The target is a JAB1/MPN/MOV34 metalloenzyme domain-containing protein from the Terrabacteria group.

Target sequence: MVISRQHVHEMIEHARAGFPNEACGLVASTEDRAVKVYCIENSDPSPVFYHMDPQEQLRAIMEIDDAGWDLGAIFHSHTRTSAYPSQTDVGLAHYPDALYIIVSLAAEPDPEIKAFRIKDGGIREAFLEVVE

Starting minibinder sequence: MKKRRFRRRAGSPQRFSVFQEVISSLSVEDLAEILSEEKVEELLDVLIELKEEGIPVNVKVAKLLMEVRRIYYER

Here is the predicted structure of the unmutated complex.
Amino acid sequence: MVISRQHVHEMIEHARAGFPNEACGLVASTEDRAVKVYCIENSDPSPVFYHMDPQEQLRAIMEIDDAGWDLGAIFHSHTRTSAYPSQTDVGLAHYPDALYIIVSLAAEPDPEIKAFRIKDGGIREAFLEVVE
Amino acid sequence: MKKRRFRRRAGSPQRFSVFQEVISSLSVEDLAEILSEEKVEELLDVLIELKEEGIPVNVKVAKLLMEVRRIYYER
Repeated sequence: MVISRQHVHEMIEHARAGFPNEACGLVASTEDRAVKVYCIENSDPSPVFYHMDPQEQLRAIMEIDDAGWDLGAIFHSHTRTSAYPSQTDVGLAHYPDALYIIVSLAAEPDPEIKAFRIKDGGIREAFLEVVE
Repeated sequence: MKKRRFRRRAGSPQRFSVFQEVISSLSVEDLAEILSEEKVEELLDVLIELKEEGIPVNVKVAKLLMEVRRIYYER
């Protein structure tokens, strides 16, 4: 996925604002390029898992669908661990066509960001090309 | 030659599955606040189409959408 520095910054700032709890959201894309980041409330605040607020999630999915965009990625933060999916993350990964972006705050002030495809319990790292 | 789209879908079966999961987690009141009458009709049309194709649909989601539609008609 191609993603701008501004969209990466939006995800990082959302992750920082949620600390010490995990933050979450969605990334809309078209032609494998990120077009909008949706910072969504974690309705079940926890340092080790997240649950997107269903109302905010529905509003985002509706806008993505109405715009003719794709649900390009689901993102969440890790507060103490690296940017790699946990077994919980794998067990809750129900959208194999989306990327799973993890923003890790473990190495602050230098956050780590990685993307994965999660399918059939398998994890494959995907490339994030950060542009201008 | 560019192929013509005949109708709008809520995306692939996976994309519509995302809609169903989120809708089933919300109350009728919340859904009525978020979904426009046009979107409710669109989603109901997709459910009918899937059912006619023999694809399993979430009965709870169908009932919620029909109840939201009744709210709009009663206003």

All structures and effects described here are computed predictions, and none has been checked by experiment.

Step 1 is K39R, and predicted binding is essentially unchanged. The binder's Lys39, in helix 3, rests against the target's Met62 and forms salt bridges with its Asp65 and Asp66. Arginine makes the same contacts. Both side chains offer a hydrocarbon stem for the methionine and a positive tip for the acids, which probably makes them interchangeable here. The starting design remains the running best.

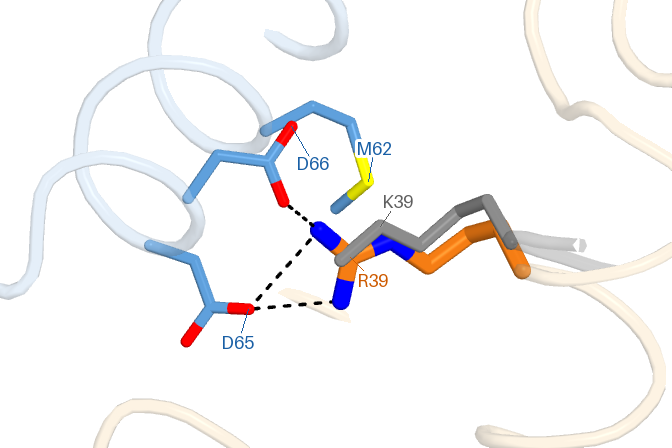
K39R beside the target's Met62, Asp65 and Asp66, with the old side chain in gray, the new one in orange and target residues in blue. Each close-up shows one of several predicted models, with close polar atoms joined by dashes; a bond that most other predictions lack is treated as absent in the text.

Step 2, E33Y, reduces predicted binding. Glu33 sits in binder helix 2 and has no steady contact with the target, yet with tyrosine there the binder can no longer be placed with confidence. No lost contact accounts for this, and the change is dropped.

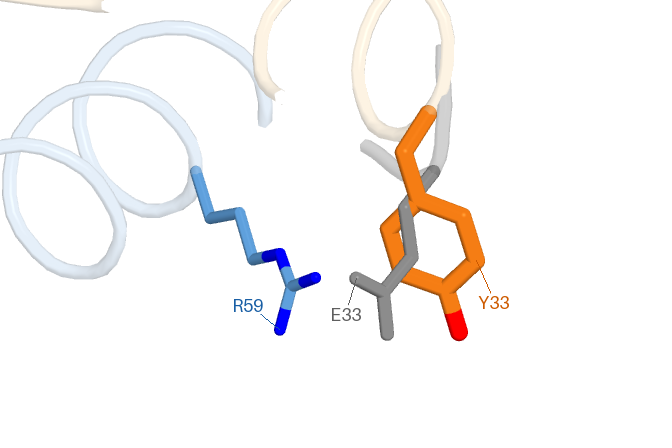
E33Y, shown with the target's Arg59.

Step 3 combines S12P+L26F, and predicted binding is greatly reduced. The binder's Ser12, in helix 1, makes no lasting target contact, while its loop residue Leu26 lies against the target's Pro54 and Leu58. The variant has no reliable bound arrangement. Proline lacks the backbone NH used in helical hydrogen bonds, and phenylalanine may be too bulky for the leucine's place, so either change could be responsible. Neither is kept.

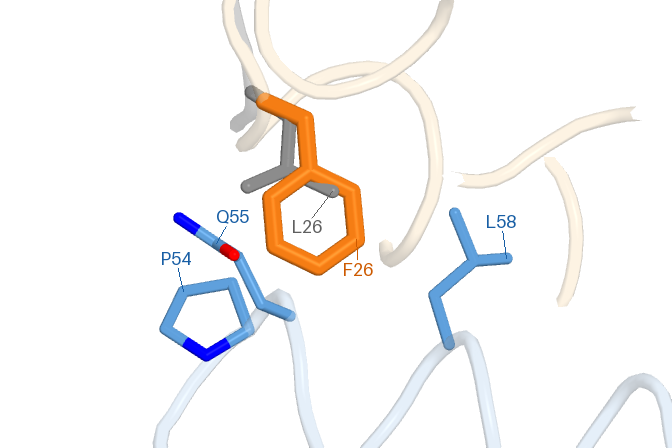
L26F near the target's Pro54, Gln55 and Leu58, with the variant laid onto the earlier design's pose.

In step 4, L35E sharply reduces predicted binding. Leu35, in the loop after binder helix 2, packs against the target's Leu58 and Met62. With glutamate, the binder's position becomes uncertain. The likely reason is that a carboxylate is costly to pull out of water, and these two nonpolar side chains offer it nothing in return. Leu35 stays.

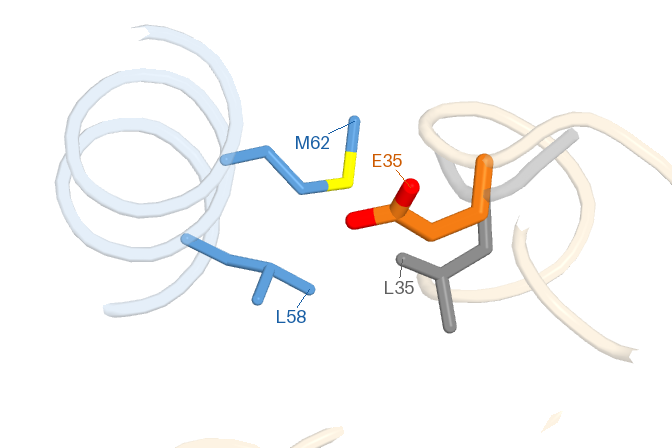
L35E with the target's Leu58 and Met62, the variant superimposed on the earlier design's pose.

Step 5 makes the change Q14Y, which leaves predicted binding about where it was. Gln14 in binder helix 1 leans on Asp97 in a target loop, and tyrosine does the same. Elsewhere, the binder's Lys39 loses its packing against the target's Met62. The larger ring finds no additional partner, and the running best keeps its glutamine.

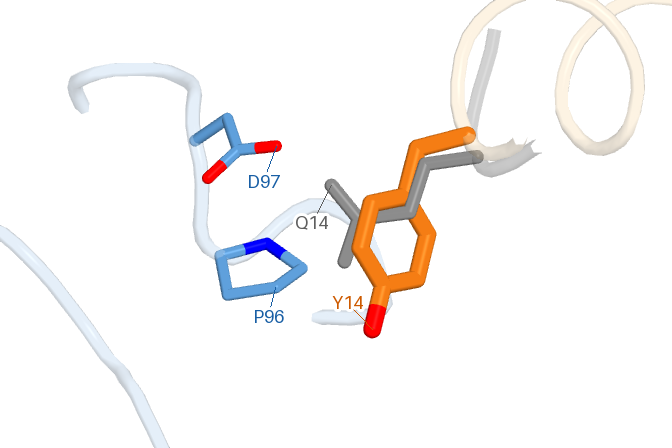
Q14Y next to the target's Pro96 and Asp97.

With E33D in step 6, predicted binding is effectively unchanged. Neither glutamate nor the shorter aspartate holds a contact with the target from this helix 2 position. Taken with step 2, this suggests that the site accepts an acid of either length more readily than a large aromatic ring, though the contacts don't show why. The change is not carried forward.

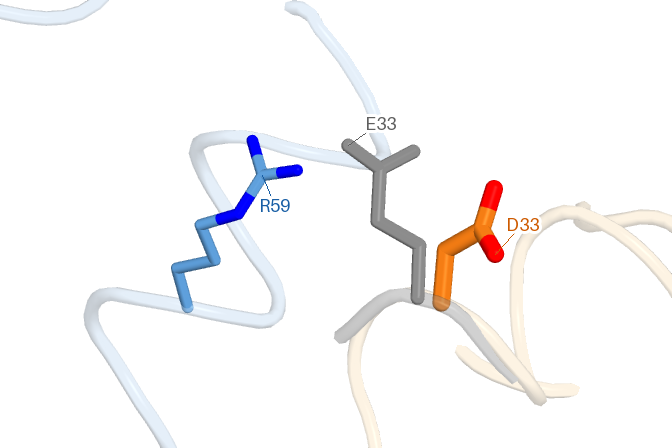
E33D, shown with the target's Arg59.

Step 7 tries E42R, and predicted binding is reduced. Glu42 in binder helix 3 lies close to the target's Asp65 and Asp66, so on paper a charge reversal should turn repulsion into attraction. The arginine, however, settles on no target residue at all. The contacts leave the loss unexplained, although one possibility is that the glutamate helps position nearby binder side chains such as Lys39. Glu42 is retained.

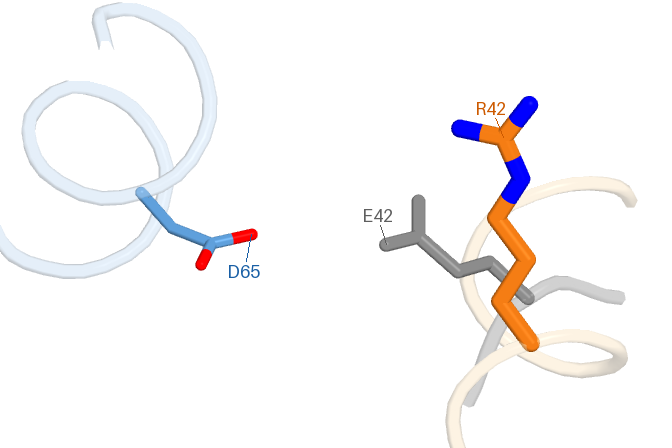
E42R and the target's Asp65.

Step 8 pairs V18A+L26F, and the result is a large reduction in predicted binding. Val18 in binder helix 1 touches the target's Ile61 and Tyr95, and the binder's Leu26 covers Pro54 and Leu58. The variant gives no trustworthy complex from which to read new contacts. L26F is shared with step 3, which makes it the natural suspect, but neither step isolates it. The pair is discarded.

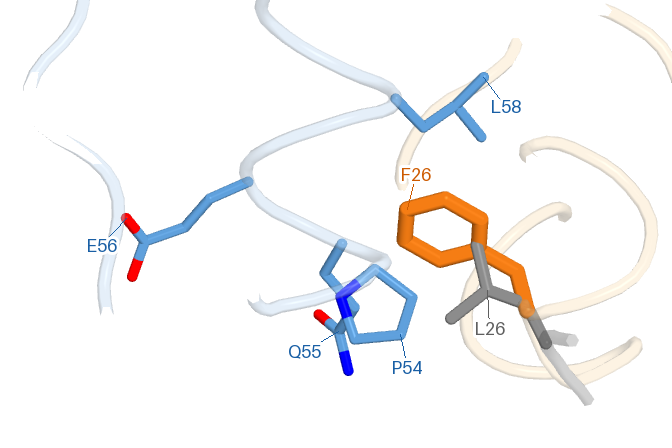
L26F among the target's Pro54, Gln55, Glu56 and Leu58, with the variant overlaid on the earlier design's pose.

Step 9 is D30E, and predicted binding holds steady. Asp30 in binder helix 2 only grazes the target's Gln55. Glutamate, longer by one methylene, packs against that glutamine and hydrogen bonds to it. The new bond may be worth little because both groups could bond to water just as well. The running best stays as it is.

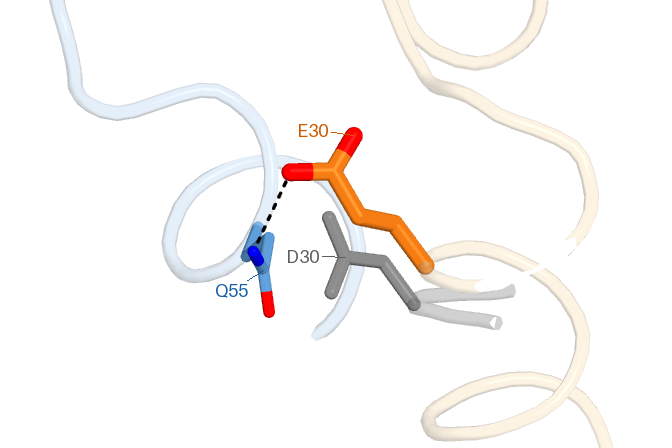
D30E beside the target's Gln55.

In step 10, the change is I34H, and predicted binding is strongly reduced. From binder helix 2, Ile34 lies across Gln55, Leu58 and Arg59 on the target's helix. With histidine, the prediction finds no convincing placement for the binder. A flat, polar imidazole is presumably a poor substitute for a branched hydrocarbon against Leu58 and the stems of its neighbors. Ile34 stays.

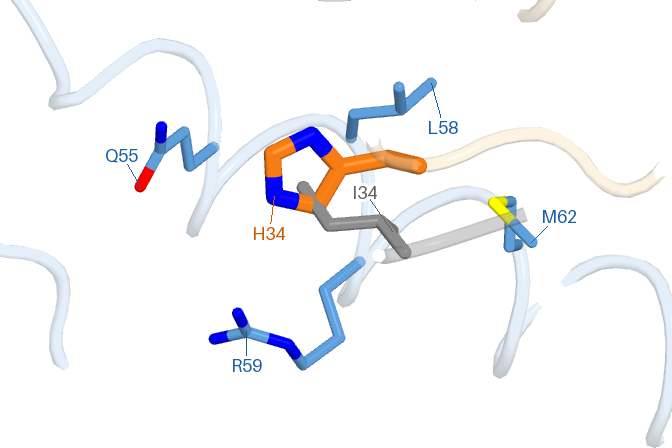
I34H with the target's Gln55, Leu58, Arg59 and Met62.

Step 11, F19V+L35W, reduces predicted binding by a wide margin. Phe19 in binder helix 1 spans the target's Leu58, Ile61, Met62 and Asp65, and the binder's Leu35 meets Leu58 and Met62 from its loop. How the variant would sit is unclear. Valine could leave a gap where the ring was, and tryptophan could crowd the same patch, but their effects can't be separated. Both are dropped.

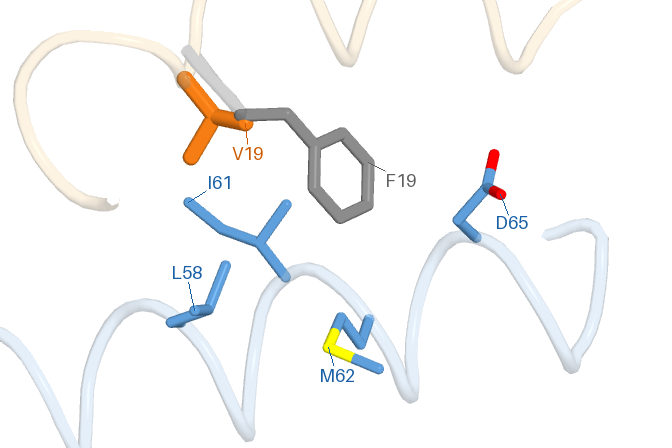
F19V facing the target's Leu58, Ile61, Met62 and Asp65.

Step 12 introduces A10N+R15A, and predicted binding is reduced. Ala10, in a binder loop, just brushes the target's Asp65, while asparagine there brushes Asp97. Arg15 in binder helix 1 has a salt bridge to the target's Asp70, and alanine replaces it with no steady contact. The binder's Val22 also loses touch with the target's Pro54. Giving up an interaction at position 15 with nothing in exchange is a plausible cause, though A10N may contribute. The starting design is still the running best.

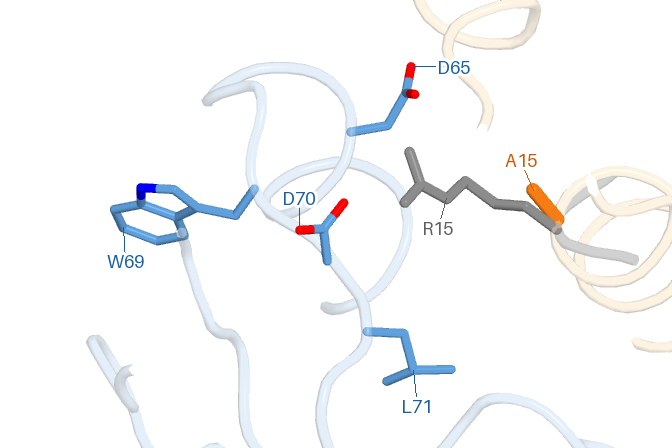
R15A near the target's Asp65, Trp69, Asp70 and Leu71.

After L26M in step 13, predicted binding is about the same. Methionine keeps this binder loop's contacts with the target's Pro54 and Leu58 and also reaches Gln55. A flexible nonpolar chain of roughly leucine's size appears to fit, whereas the rigid phenylalanine of steps 3 and 8 may not. With no gain, Leu26 remains.

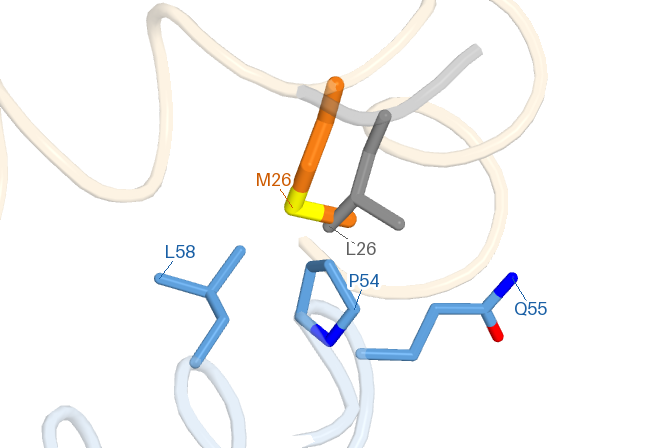
L26M against the target's Pro54, Gln55 and Leu58.

Step 14, A10G, makes no appreciable difference to predicted binding. The binder loop gives up its faint contact with the target's Asp65, and farther along, the binder's Glu21 gains a hydrogen bond to the target's His94. The alanine's methyl group seems to matter little to the interface. The change is not adopted.

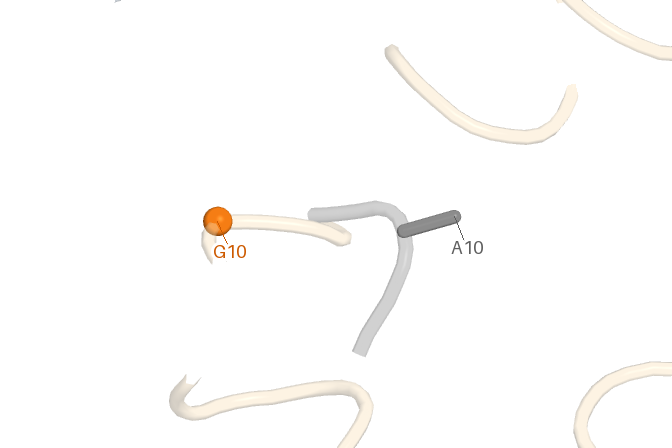
A10G with the old binder laid onto the new pose and no target residue close enough to draw.

Step 15 is F19Y, and predicted binding is improved. In binder helix 1, tyrosine preserves the phenylalanine's packing against the target's Leu58, Ile61, Met62 and Asp65, and it adds a hydrogen bond to Asp65. The gain comes even though the binder's Arg15 loses its salt bridge to the target's Asp70. Tyrosine probably suits this site because it is a nonpolar patch with an acidic rim: the ring covers the patch while the hydroxyl can donate to the carboxylate. The F19Y design becomes the running best.

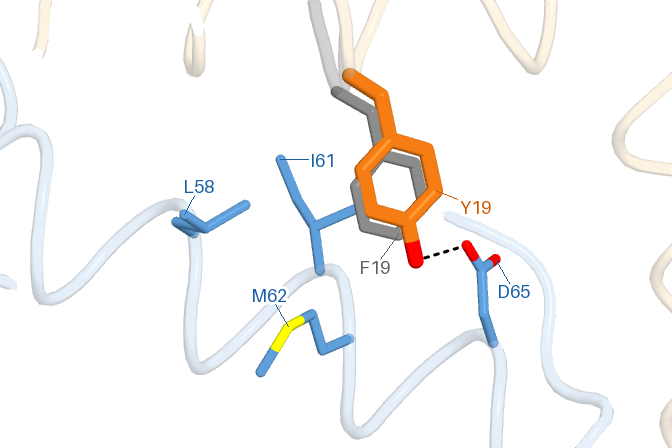
F19Y facing the target's Leu58, Ile61, Met62 and Asp65.

Step 16 adds R15V, which improves predicted binding. In the running best, Arg15 of binder helix 1 now forms a salt bridge with the target's Asp65 and a hydrogen bond to the backbone of Trp69. Valine trades these for packing against Ile61 and Asp65. More contacts appear along the same binder helix: Gln14 hydrogen bonds to the backbone of the target's Asp97, Ser17 meets its Tyr95, and Val18 reaches its Gln57.

A compact nonpolar side chain may let the helix settle more snugly than the long arginine does. Alanine at this position made no such contact in step 12, perhaps because it is too short, although that variant also had Asn10 and lacked Tyr19. R15V joins F19Y in the running best.

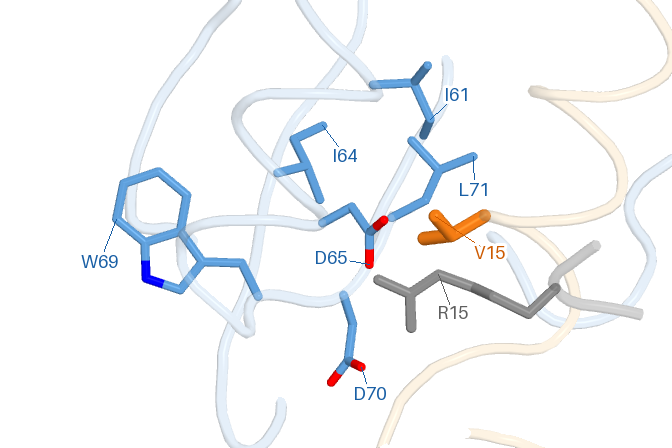
R15V with the target's Ile61, Ile64, Asp65, Trp69, Asp70 and Leu71.

With V18A+S25Q in step 17, predicted binding is improved. Both positions are in binder helix 1. Val18 touches the target's Gln57, Ile61 and Tyr95, and alanine keeps Ile61 and Tyr95 while letting go of Gln57. Ser25 only skims the target's Pro54, whereas glutamine packs against it and hydrogen bonds to His51. The target's Ile61 also gains contact with the binder's Val22 and loses it with Val15.

The glutamine's extra reach plausibly extends the interface, and the smaller alanine may allow the helix to shift, but neither change can be credited alone. V18A is evidently tolerated here, which adds to the suspicion that L26F caused the loss in step 8, albeit in a different background. Both changes are kept.

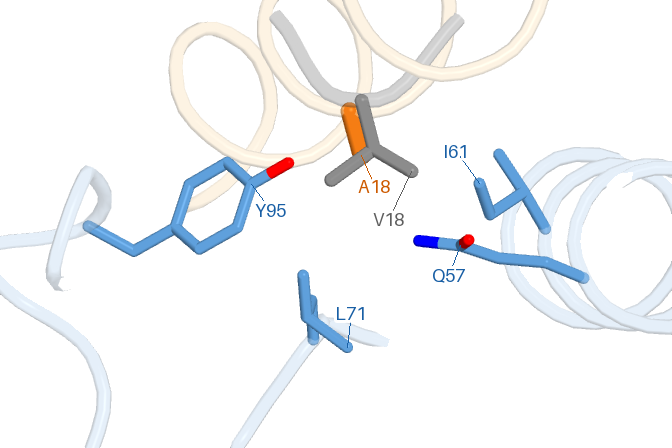
V18A among the target's Gln57, Ile61, Leu71 and Tyr95.

The best design overall is therefore R15V+V18A+F19Y+S25Q. Its predicted binding is greatly improved over the start, and its interface is modelled with confidence.

Final sequence: MKKRRFRRRAGSPQVFSAYQEVISQLSVEDLAEILSEEKVEELLDVLIELKEEGIPVNVKVAKLLMEVRRIYYER

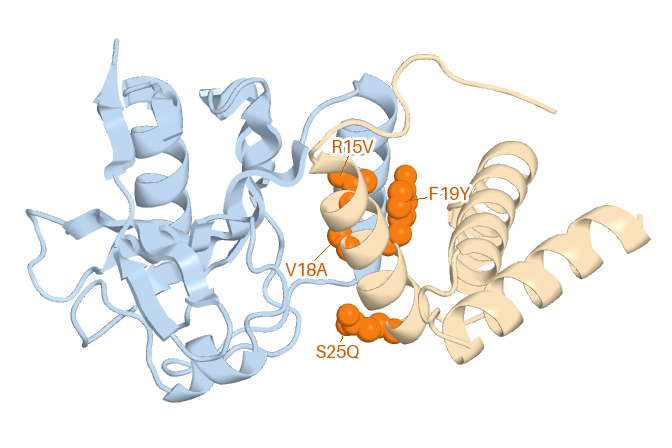
The whole final complex, with the target in pale blue, the binder in pale orange and the side chains that differ from the start as orange spheres.

What the predictions favor against this target is close-fitting nonpolar cover for the helix that carries its Pro54, Leu58, Ile61 and Met62. The binder supplies this through Tyr19, Val22, Leu26, Ile34 and Leu35, all of which touch Leu58. Position 19 does best with an aromatic ring that can also hydrogen bond to the target's Asp65. Position 26 accepts leucine or methionine, and positions 34 and 35 favor their branched aliphatic side chains.

Around that core, the favored binder has compact residues on helix 1, with valine at 15 and alanine at 18, the latter together with a glutamine at 25 that reaches the target's His51. The binder's Gln14, Ser17 and Glu21 engage the target loop from His94 to Ala98, and a positive side chain at binder position 39, lysine or arginine, pairs with the target's Asp65 and Asp66.

The predictions argue against charged or polar replacements in the binder's aliphatic core, such as glutamate at 35 or histidine at 34, and against tyrosine at 33 or arginine at 42. Phenylalanine at 26 also looks risky, as, less certainly, do proline at 12, valine at 19 and tryptophan at 35, all seen only in paired changes. An extra peripheral contact or an attractive-looking charge is not enough by itself, and the favored designs keep the nonpolar core covered while refining the fit of helix 1.